Interviewer: What is the target, and where is its site?

Designer: It is a thioredoxin from Pseudomonadota. The site spans an exposed strand and neighbouring helices rich in aromatic residues.

Interviewer: Here is the target: MAVVTLTKENFKETIENNAFVIVDFWAPWCDPCVAFTPTFEAAAAKNPDIVFGMVNTETDPEISDYFEVKQIPGLLVIRERAGIHAQVGEIGAPALDEIIKWAREFDMTAVREYYKAEDGKQ

And the starting nanobody, numbered sequentially rather than by an antibody scheme: QVQLVESGGGLVQPGGSLRLSCAASGFIISNNVMTWVRQAPGKGPEWIAVITVFRPPSRTDSTKGRFTISRDNAKNTLYLQMTSLKPEDTALYYCAKMGAKKYDFDYRGPGTQVTVSS

Here is the predicted structure of the unmutated complex.
Amino acid sequence: MAVVTLTKENFKETIENNAFVIVDFWAPWCDPCVAFTPTFEAAAAKNPDIVFGMVNTETDPEISDYFEVKQIPGLLVIRERAGIHAQVGEIGAPALDEIIKWAREFDMTAVREYYKAEDGKQ
Amino acid sequence: QVQLVESGGGLVQPGGSLRLSCAASGFIISNNVMTWVRQAPGKGPEWIAVITVFRPPSRTDSTKGRFTISRDNAKNTLYLQMTSLKPEDTALYYCAKMGAKKYDFDYRGPGTQVTVSS
Repeated sequence: MAVVTLTKENFKETIENNAFVIVDFWAPWCDPCVAFTPTFEAAAAKNPDIVFGMVNTETDPEISDYFEVKQIPGLLVIRERAGIHAQVGEIGAPALDEIIKWAREFDMTAVREYYKAEDGKQ
Repeated sequence: QVQLVESGGGLVQPGGSLRLSCAASGFIISNNVMTWVRQAPGKGPEWIAVITVFRPPSRTDSTKGRFTISRDNAKNTLYLQMTSLKPEDTALYYCAKMGAKKYDFDYRGPGTQVTVSS
């Protein structure tokens, strides 16, 4: 429903406990990022099975550094703890809807098979 | 104008090693799920390694461990390190950006031939 504020304190738990997470990387000085927020929130309302999280890169730069997010607006799509897509730059609602549709359809079999020995269950 | 170009294949003896490279242009490989796929004559495609946008690299060799995928983001280049090669590894090896369905690649290269023969 509502978007989740992601910080260094809850980011790992959020990724580990949710099979589908989409992350918006933003900053208050980034006018395109701020303009994107209503689109991101509307997508969260339409997709209650997906966790929509927002990372303020000014307050939590270590998260953006970890994922090597070098430009904002930035979007990271995560399924089953694996990043399956990163998007850089401004996008609108139709593009976000297409990304979500693609991500839902993405067949995780190869990723699961390749990584099954590396990560235990959570 | 997306392009994936593989190189580094060739003839190698059993037990040998090769490092395949896949140079990408027109998209950023680190933003996508990338894979190496092989296809021997008369056989279907086979995934041999996958790398995602974010996931810790696998621990040593829990994957049956002769083939290791990596990338160099600065060069936008994907690699496959192959060791302990066997004749049954003879195949065309290509890199690909994974699409939504199994073996439905958004982009793939023409491949590089690996031949393992004594």

What is the evidence?

Designer: Structures and outcomes alike are computed predictions, with nothing measured. Each design modifies the best so far, the incumbent.

Interviewer: Binder V53, in CDR2, touches target G83, I84 and H85. Tell me what V to T at position 53 does to predicted affinity.

Designer: Raises it, making this the incumbent. Threonine keeps the backbone hydrogen bond to target G83 and adds another through its hydroxyl, which probably outweighs losing I84.

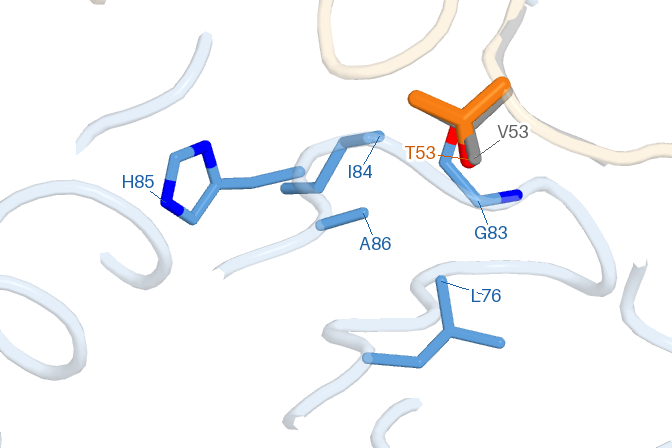
V to T at position 53, old side chain gray and new orange, with target G83, I84 and H85 in blue. Each close-up shows one of several predicted models, with close polar atoms joined by dashes; the text counts only contacts that most of the models share.

Interviewer: In CDR3, M98 meets target F106 and A110, while G99 grazes target W102 and F106. Is M to I at position 98 with G to W at 99 worth pursuing?

Designer: No, predicted binding is far worse, with no reliable pose. Tryptophan may crowd the loop, but either substitution could be responsible.

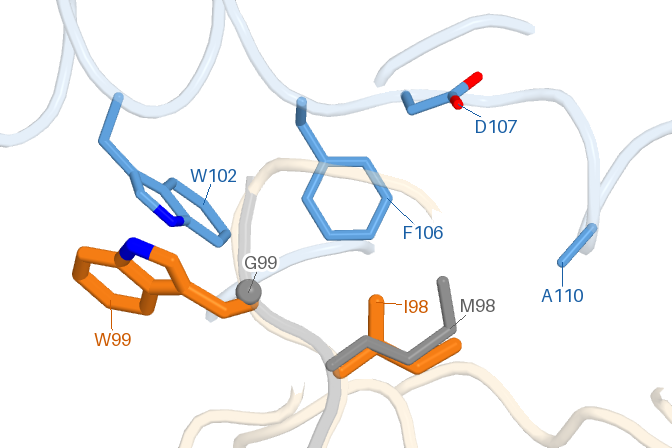
M to I at 98 and G to W at 99, near target W102, F106 and A110.

Interviewer: Take V to T at position 50, which contacts target V111, Y114 and Y115, plus G to Y at 99, beside target W102. Does it bind less or more avidly?

Designer: Far less avidly in the prediction, and its placement is uncertain. Burying a hydroxyl or replacing the flexible glycine could each be costly.

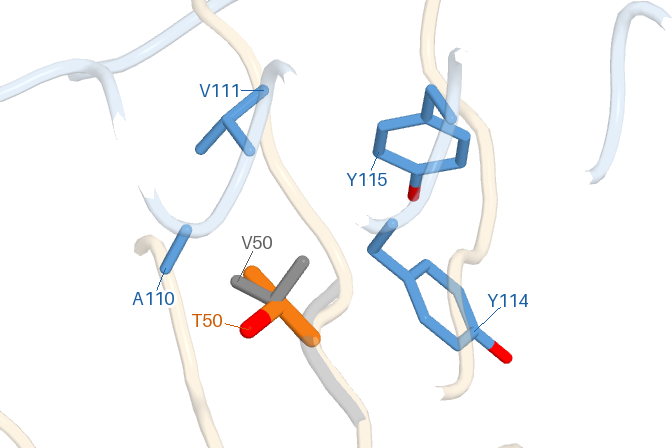
V to T at 50, with target V111, Y114 and Y115.

Interviewer: With those same neighbours, what does V to L at position 50 do alone?

Designer: Lowers predicted affinity. Leucine touches target A110, V111 and Y114, but the backbone hydrogen bond to Y115 goes, as does binder I69's contact with Y114. The longer side chain may shift the interface, at a cost that new contacts elsewhere don't repay.

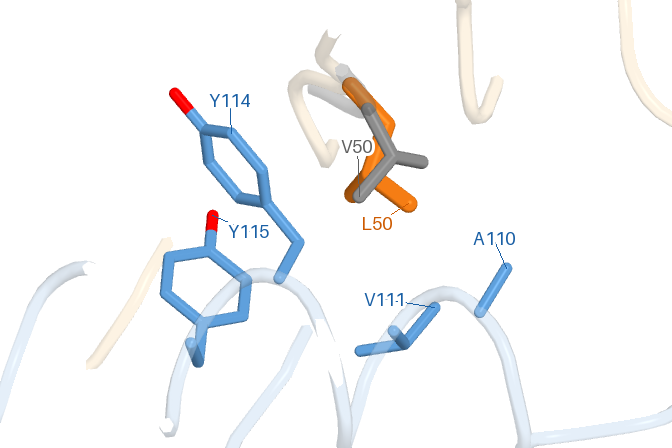
V to L at 50, with target A110, V111, Y114 and Y115.

Interviewer: Binder T52 rests against target A82 and V111. Is T to S at position 52 worth pursuing?

Designer: No, modelled binding is much worse, and no dependable pose emerges. Serine keeps the hydroxyl but lacks the methyl, suggesting that nonpolar packing matters here.

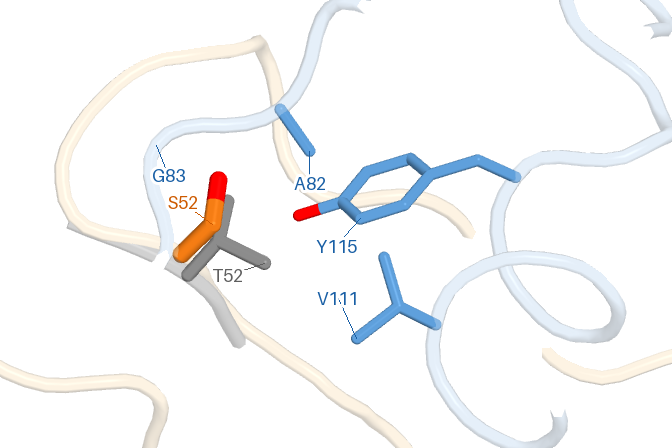
T to S at 52, beside target A82 and V111.

Interviewer: Consider P to S at position 56, against target R81, with G to P at 99, near target F106. Would it bind less or more avidly?

Designer: Much less avidly, as modelled, without a convincing pose. Both substitutions alter backbone freedom. Every design replacing binder G99 fares badly, though none changes it alone.

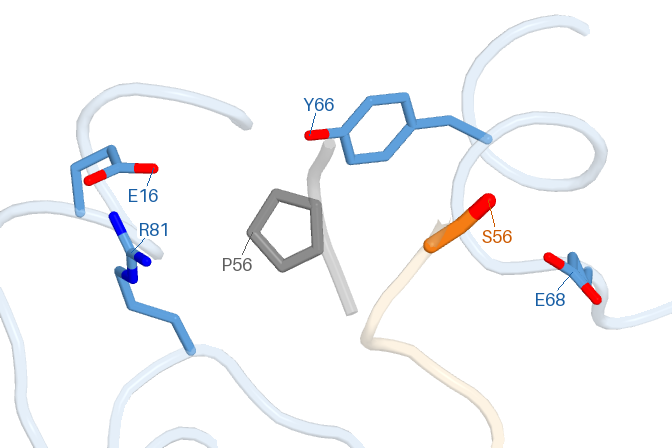
P to S at 56, with target Y66 and R81.

Interviewer: Binder A100 touches target E105 and hydrogen-bonds to D107, backbone to backbone. Tell me what A to K at position 100 does.

Designer: Leaves predicted affinity about unchanged, so the incumbent stays. Lysine adds contact with target W102 and a salt bridge to E105, perhaps offset by the cost of shedding water.

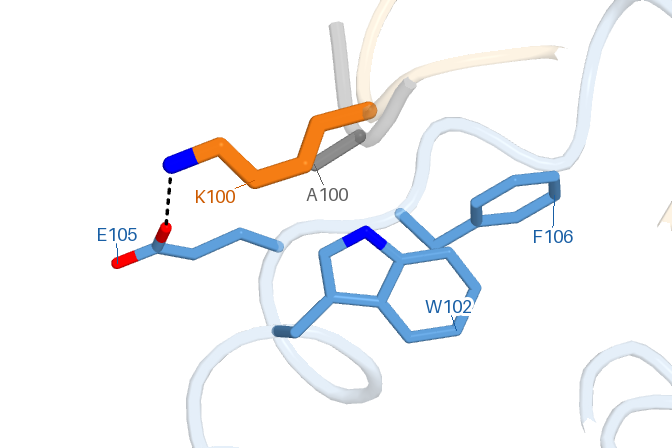
A to K at 100, near target W102 and E105.

Interviewer: Binder T53 hydrogen-bonds to target G83, and binder S58 skims target E118 and D119. Is T to I at position 53 with S to Y at 58 worth pursuing?

Designer: No, it is expected to bind worse. Isoleucine touches more of the target's strands and tyrosine reaches its D119 and K121, but losing threonine's hydroxyl bond may matter more.

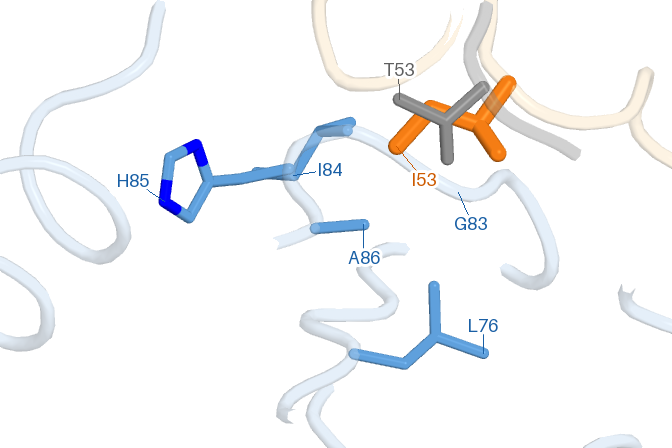
T to I at 53, with target L76 and G83 through A86.

Interviewer: Binder F54 lies against target Y66 and F67, its backbone bonded to G83. Does F to A at position 54 bind less or more avidly?

Designer: Far less avidly, by prediction, with no trustworthy placement. The ring probably anchors CDR2 on that aromatic patch, which a methyl cannot cover.

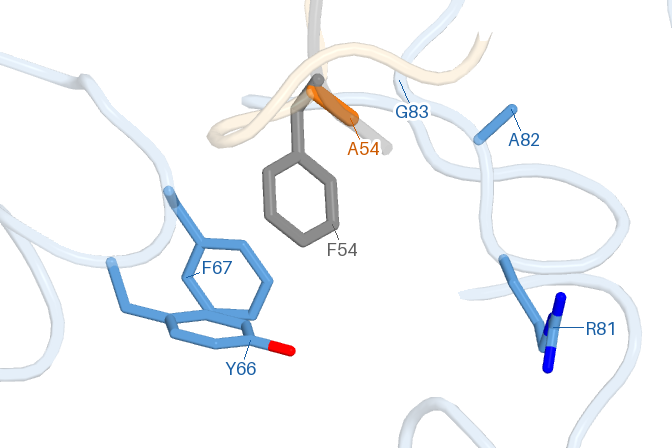
F to A at 54, beside target Y66 and F67.

Interviewer: Take A to P at position 100, against target E105, and K to P at 102, just brushing target D107. What happens to affinity?

Designer: It stays about level in the prediction, and neither is kept. P100 meets target W102 and E105, and P102 settles against target D107. The loop apparently tolerates stiffening.

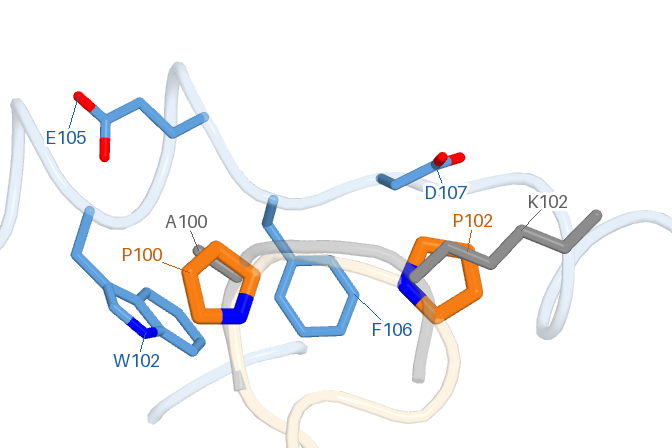
A to P at 100 and K to P at 102, with target W102, E105 and D107.

Interviewer: N31, in CDR1, pairs its backbone with target A86. Is N to S at position 31 worth pursuing, again with K to P at 102?

Designer: No, computed binding is worse. Serine keeps the same contacts and proline again meets target D107, while binder M98 loses target A110. The contacts don't clearly explain the decline.

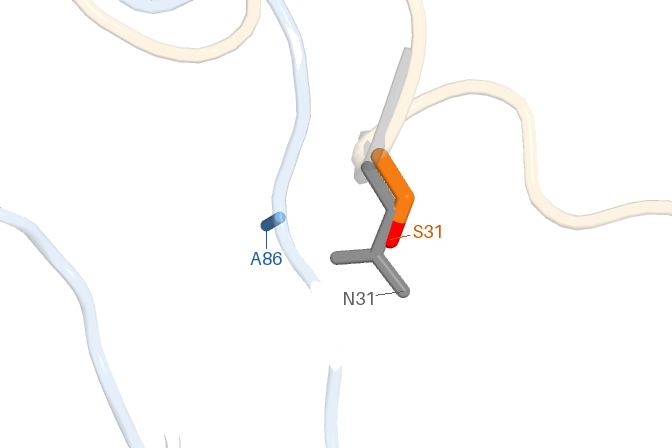
N to S at 31, beside target A86.

Interviewer: Now V to N at position 33, against target I84 and F106, with P to K at 57, grazing target Y66. Does that bind less or more avidly?

Designer: Far less avidly, the prediction says, leaving the pose unresolved. A polar amide probably suits those hydrophobic neighbours poorly, though losing proline may contribute.

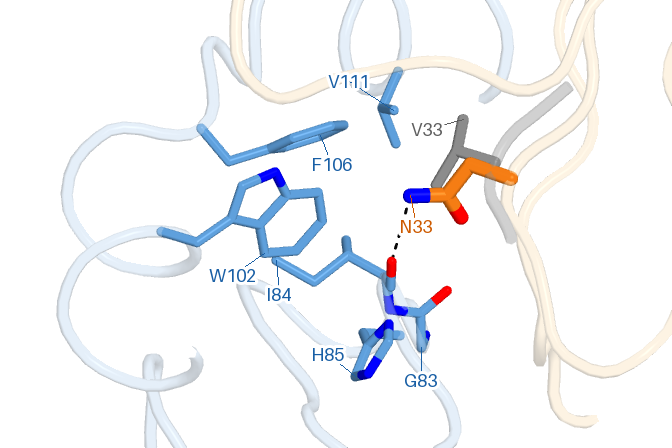
V to N at 33, near target I84 and F106.

Interviewer: Back to the ring against target Y66 and F67. Tell me what F to W at position 54 does.

Designer: Raises predicted affinity, giving a new incumbent. Tryptophan keeps those contacts and reaches target I15 and I78, probably filling the hydrophobic patch better. Binder R59 also gains contacts with target E80 and Y115.

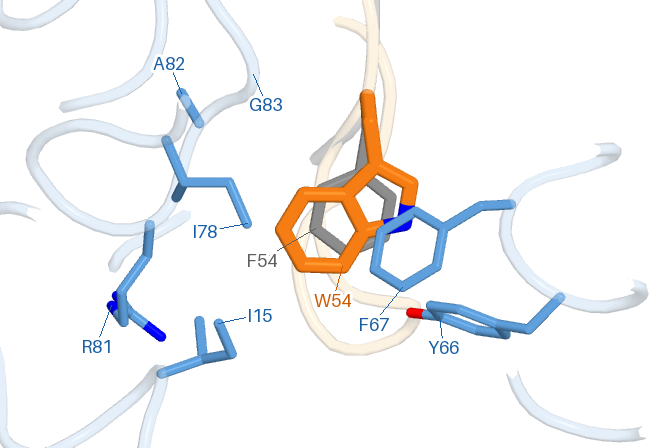
F to W at 54, with target I15, Y66, F67 and I78.

Interviewer: Binder A100 now touches target W102 and E105, while binder K102 hardly reaches target D107. Is A to V at position 100 with K to L at 102 worth pursuing?

Designer: Yes, it is predicted to bind better, and both carry forward. Valine keeps alanine's contacts, and leucine meets target T109. Framework W47 shifts onto target E113 and Y114, and binder R55 gains a salt bridge to target E118. Better nonpolar packing is plausible, but neither substitution earns sole credit.

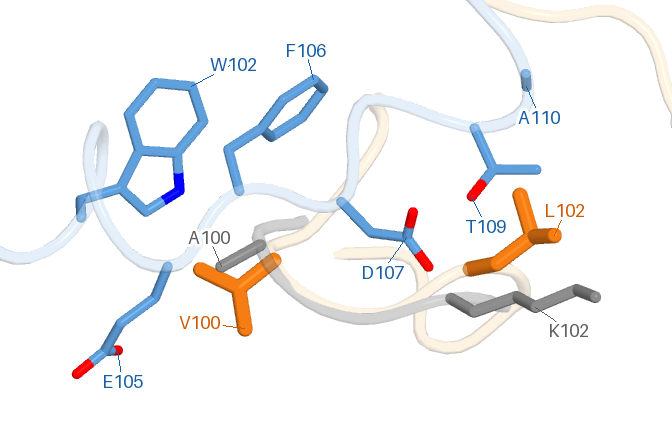
A to V at 100 and K to L at 102, with target W102, E105 and T109.

Interviewer: Binder R55 touches target Y115 and pairs with its E118 and D119; binder M98 meets target F106. Does R to H at position 55 with M to V at 98 bind less or more avidly?

Designer: Much less avidly, as computed, with no credible pose. Mostly neutral histidine would probably forfeit the salt bridges, and valine may lack methionine's reach.

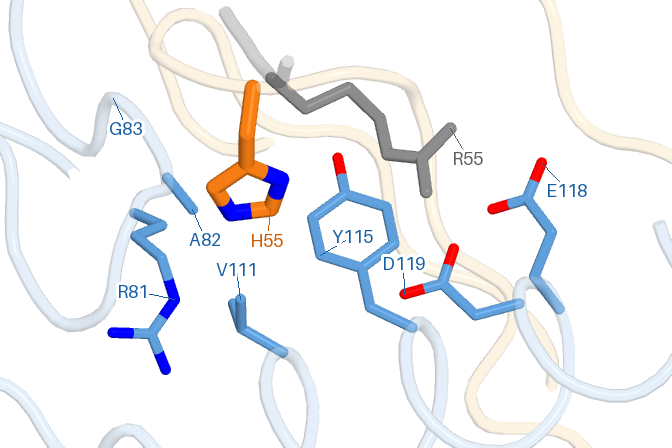
R to H at 55, with target Y115, E118 and D119.

Interviewer: The hydroxyls of binder T52 and T53 hydrogen-bond to target Y115 and G83, respectively. What does T to V at both positions do to affinity?

Designer: Raises it in the prediction, and this becomes the incumbent. Both hydroxyl bonds go, but the packing and backbone bonds remain. Since threonine earlier beat valine at 53, the gain may come from 52, beside nonpolar target A82 and V111, although that substitution isn't isolated.

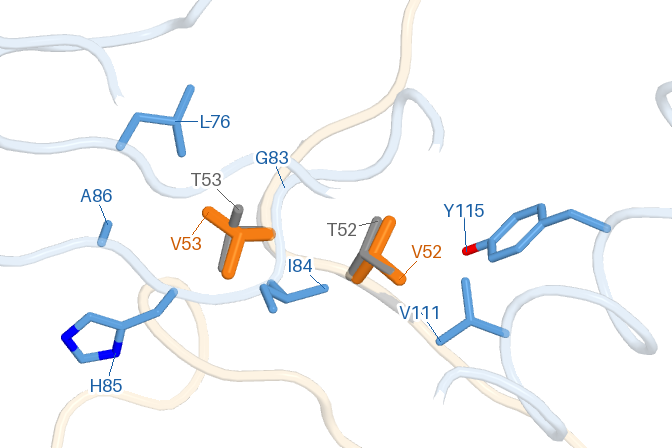
T to V at 52 and 53, with target G83, V111 and Y115.

Interviewer: Binder V52 touches target A82, V111 and Y115; binder W54 spans target I15, Y66, F67 and I78. Is V to T at position 52 with W to F at 54 worth pursuing?

Designer: No, modelled binding is worse. Threonine regains its bond to target Y115, but binder V50 loses its own. Phenylalanine gives up target I15, I78 and a hydrogen bond to Y66's backbone, so the smaller ring probably contributes.

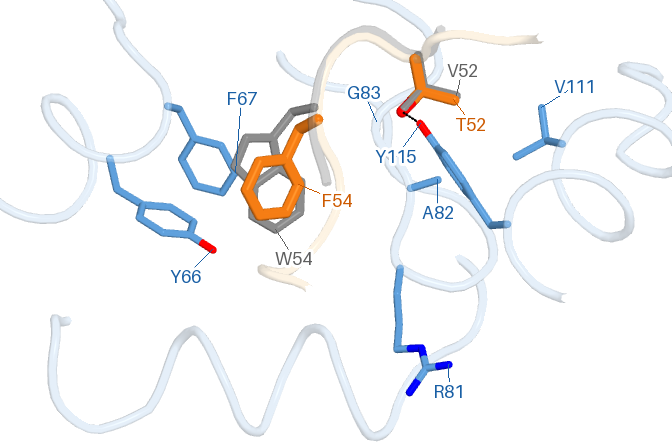
V to T at 52 and W to F at 54, with target Y66, F67 and Y115.

Interviewer: Which design is best overall?

Designer: The one carrying T to V at 52, F to W at 54, A to V at 100 and K to L at 102, with 53 back to valine. Its interface is confidently modelled, and it is predicted to bind far better than the start.

Its sequence is: QVQLVESGGGLVQPGGSLRLSCAASGFIISNNVMTWVRQAPGKGPEWIAVIVVWRPPSRTDSTKGRFTISRDNAKNTLYLQMTSLKPEDTALYYCAKMGVKLYDFDYRGPGTQVTVSS

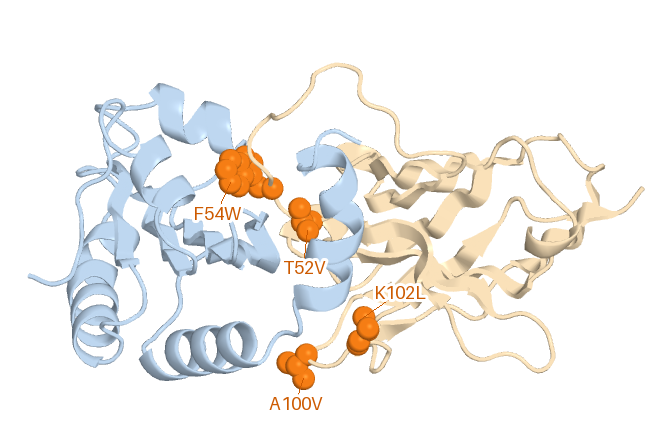
The final complex, target pale blue and binder pale orange, with side chains that differ from the start as orange spheres.

Interviewer: What does this target want from a binder?

Designer: The predictions favor hydrophobic packing around backbone hydrogen bonds to target G83, A86, D107 and Y115. CDR2 carries much of the interface, with a large aromatic at 54, preferably tryptophan, and compact branched residues at 50, 52 and 53. In CDR3, position 100 tolerates variety, and valine there with leucine at 102 is favored.

They also favor keeping binder V33, R55, M98 and G99, though that evidence comes from paired substitutions. Avoid trimming 52 to serine, shrinking the ring at 54 or lengthening 50 to leucine, and don't assume an extra salt bridge improves predicted binding.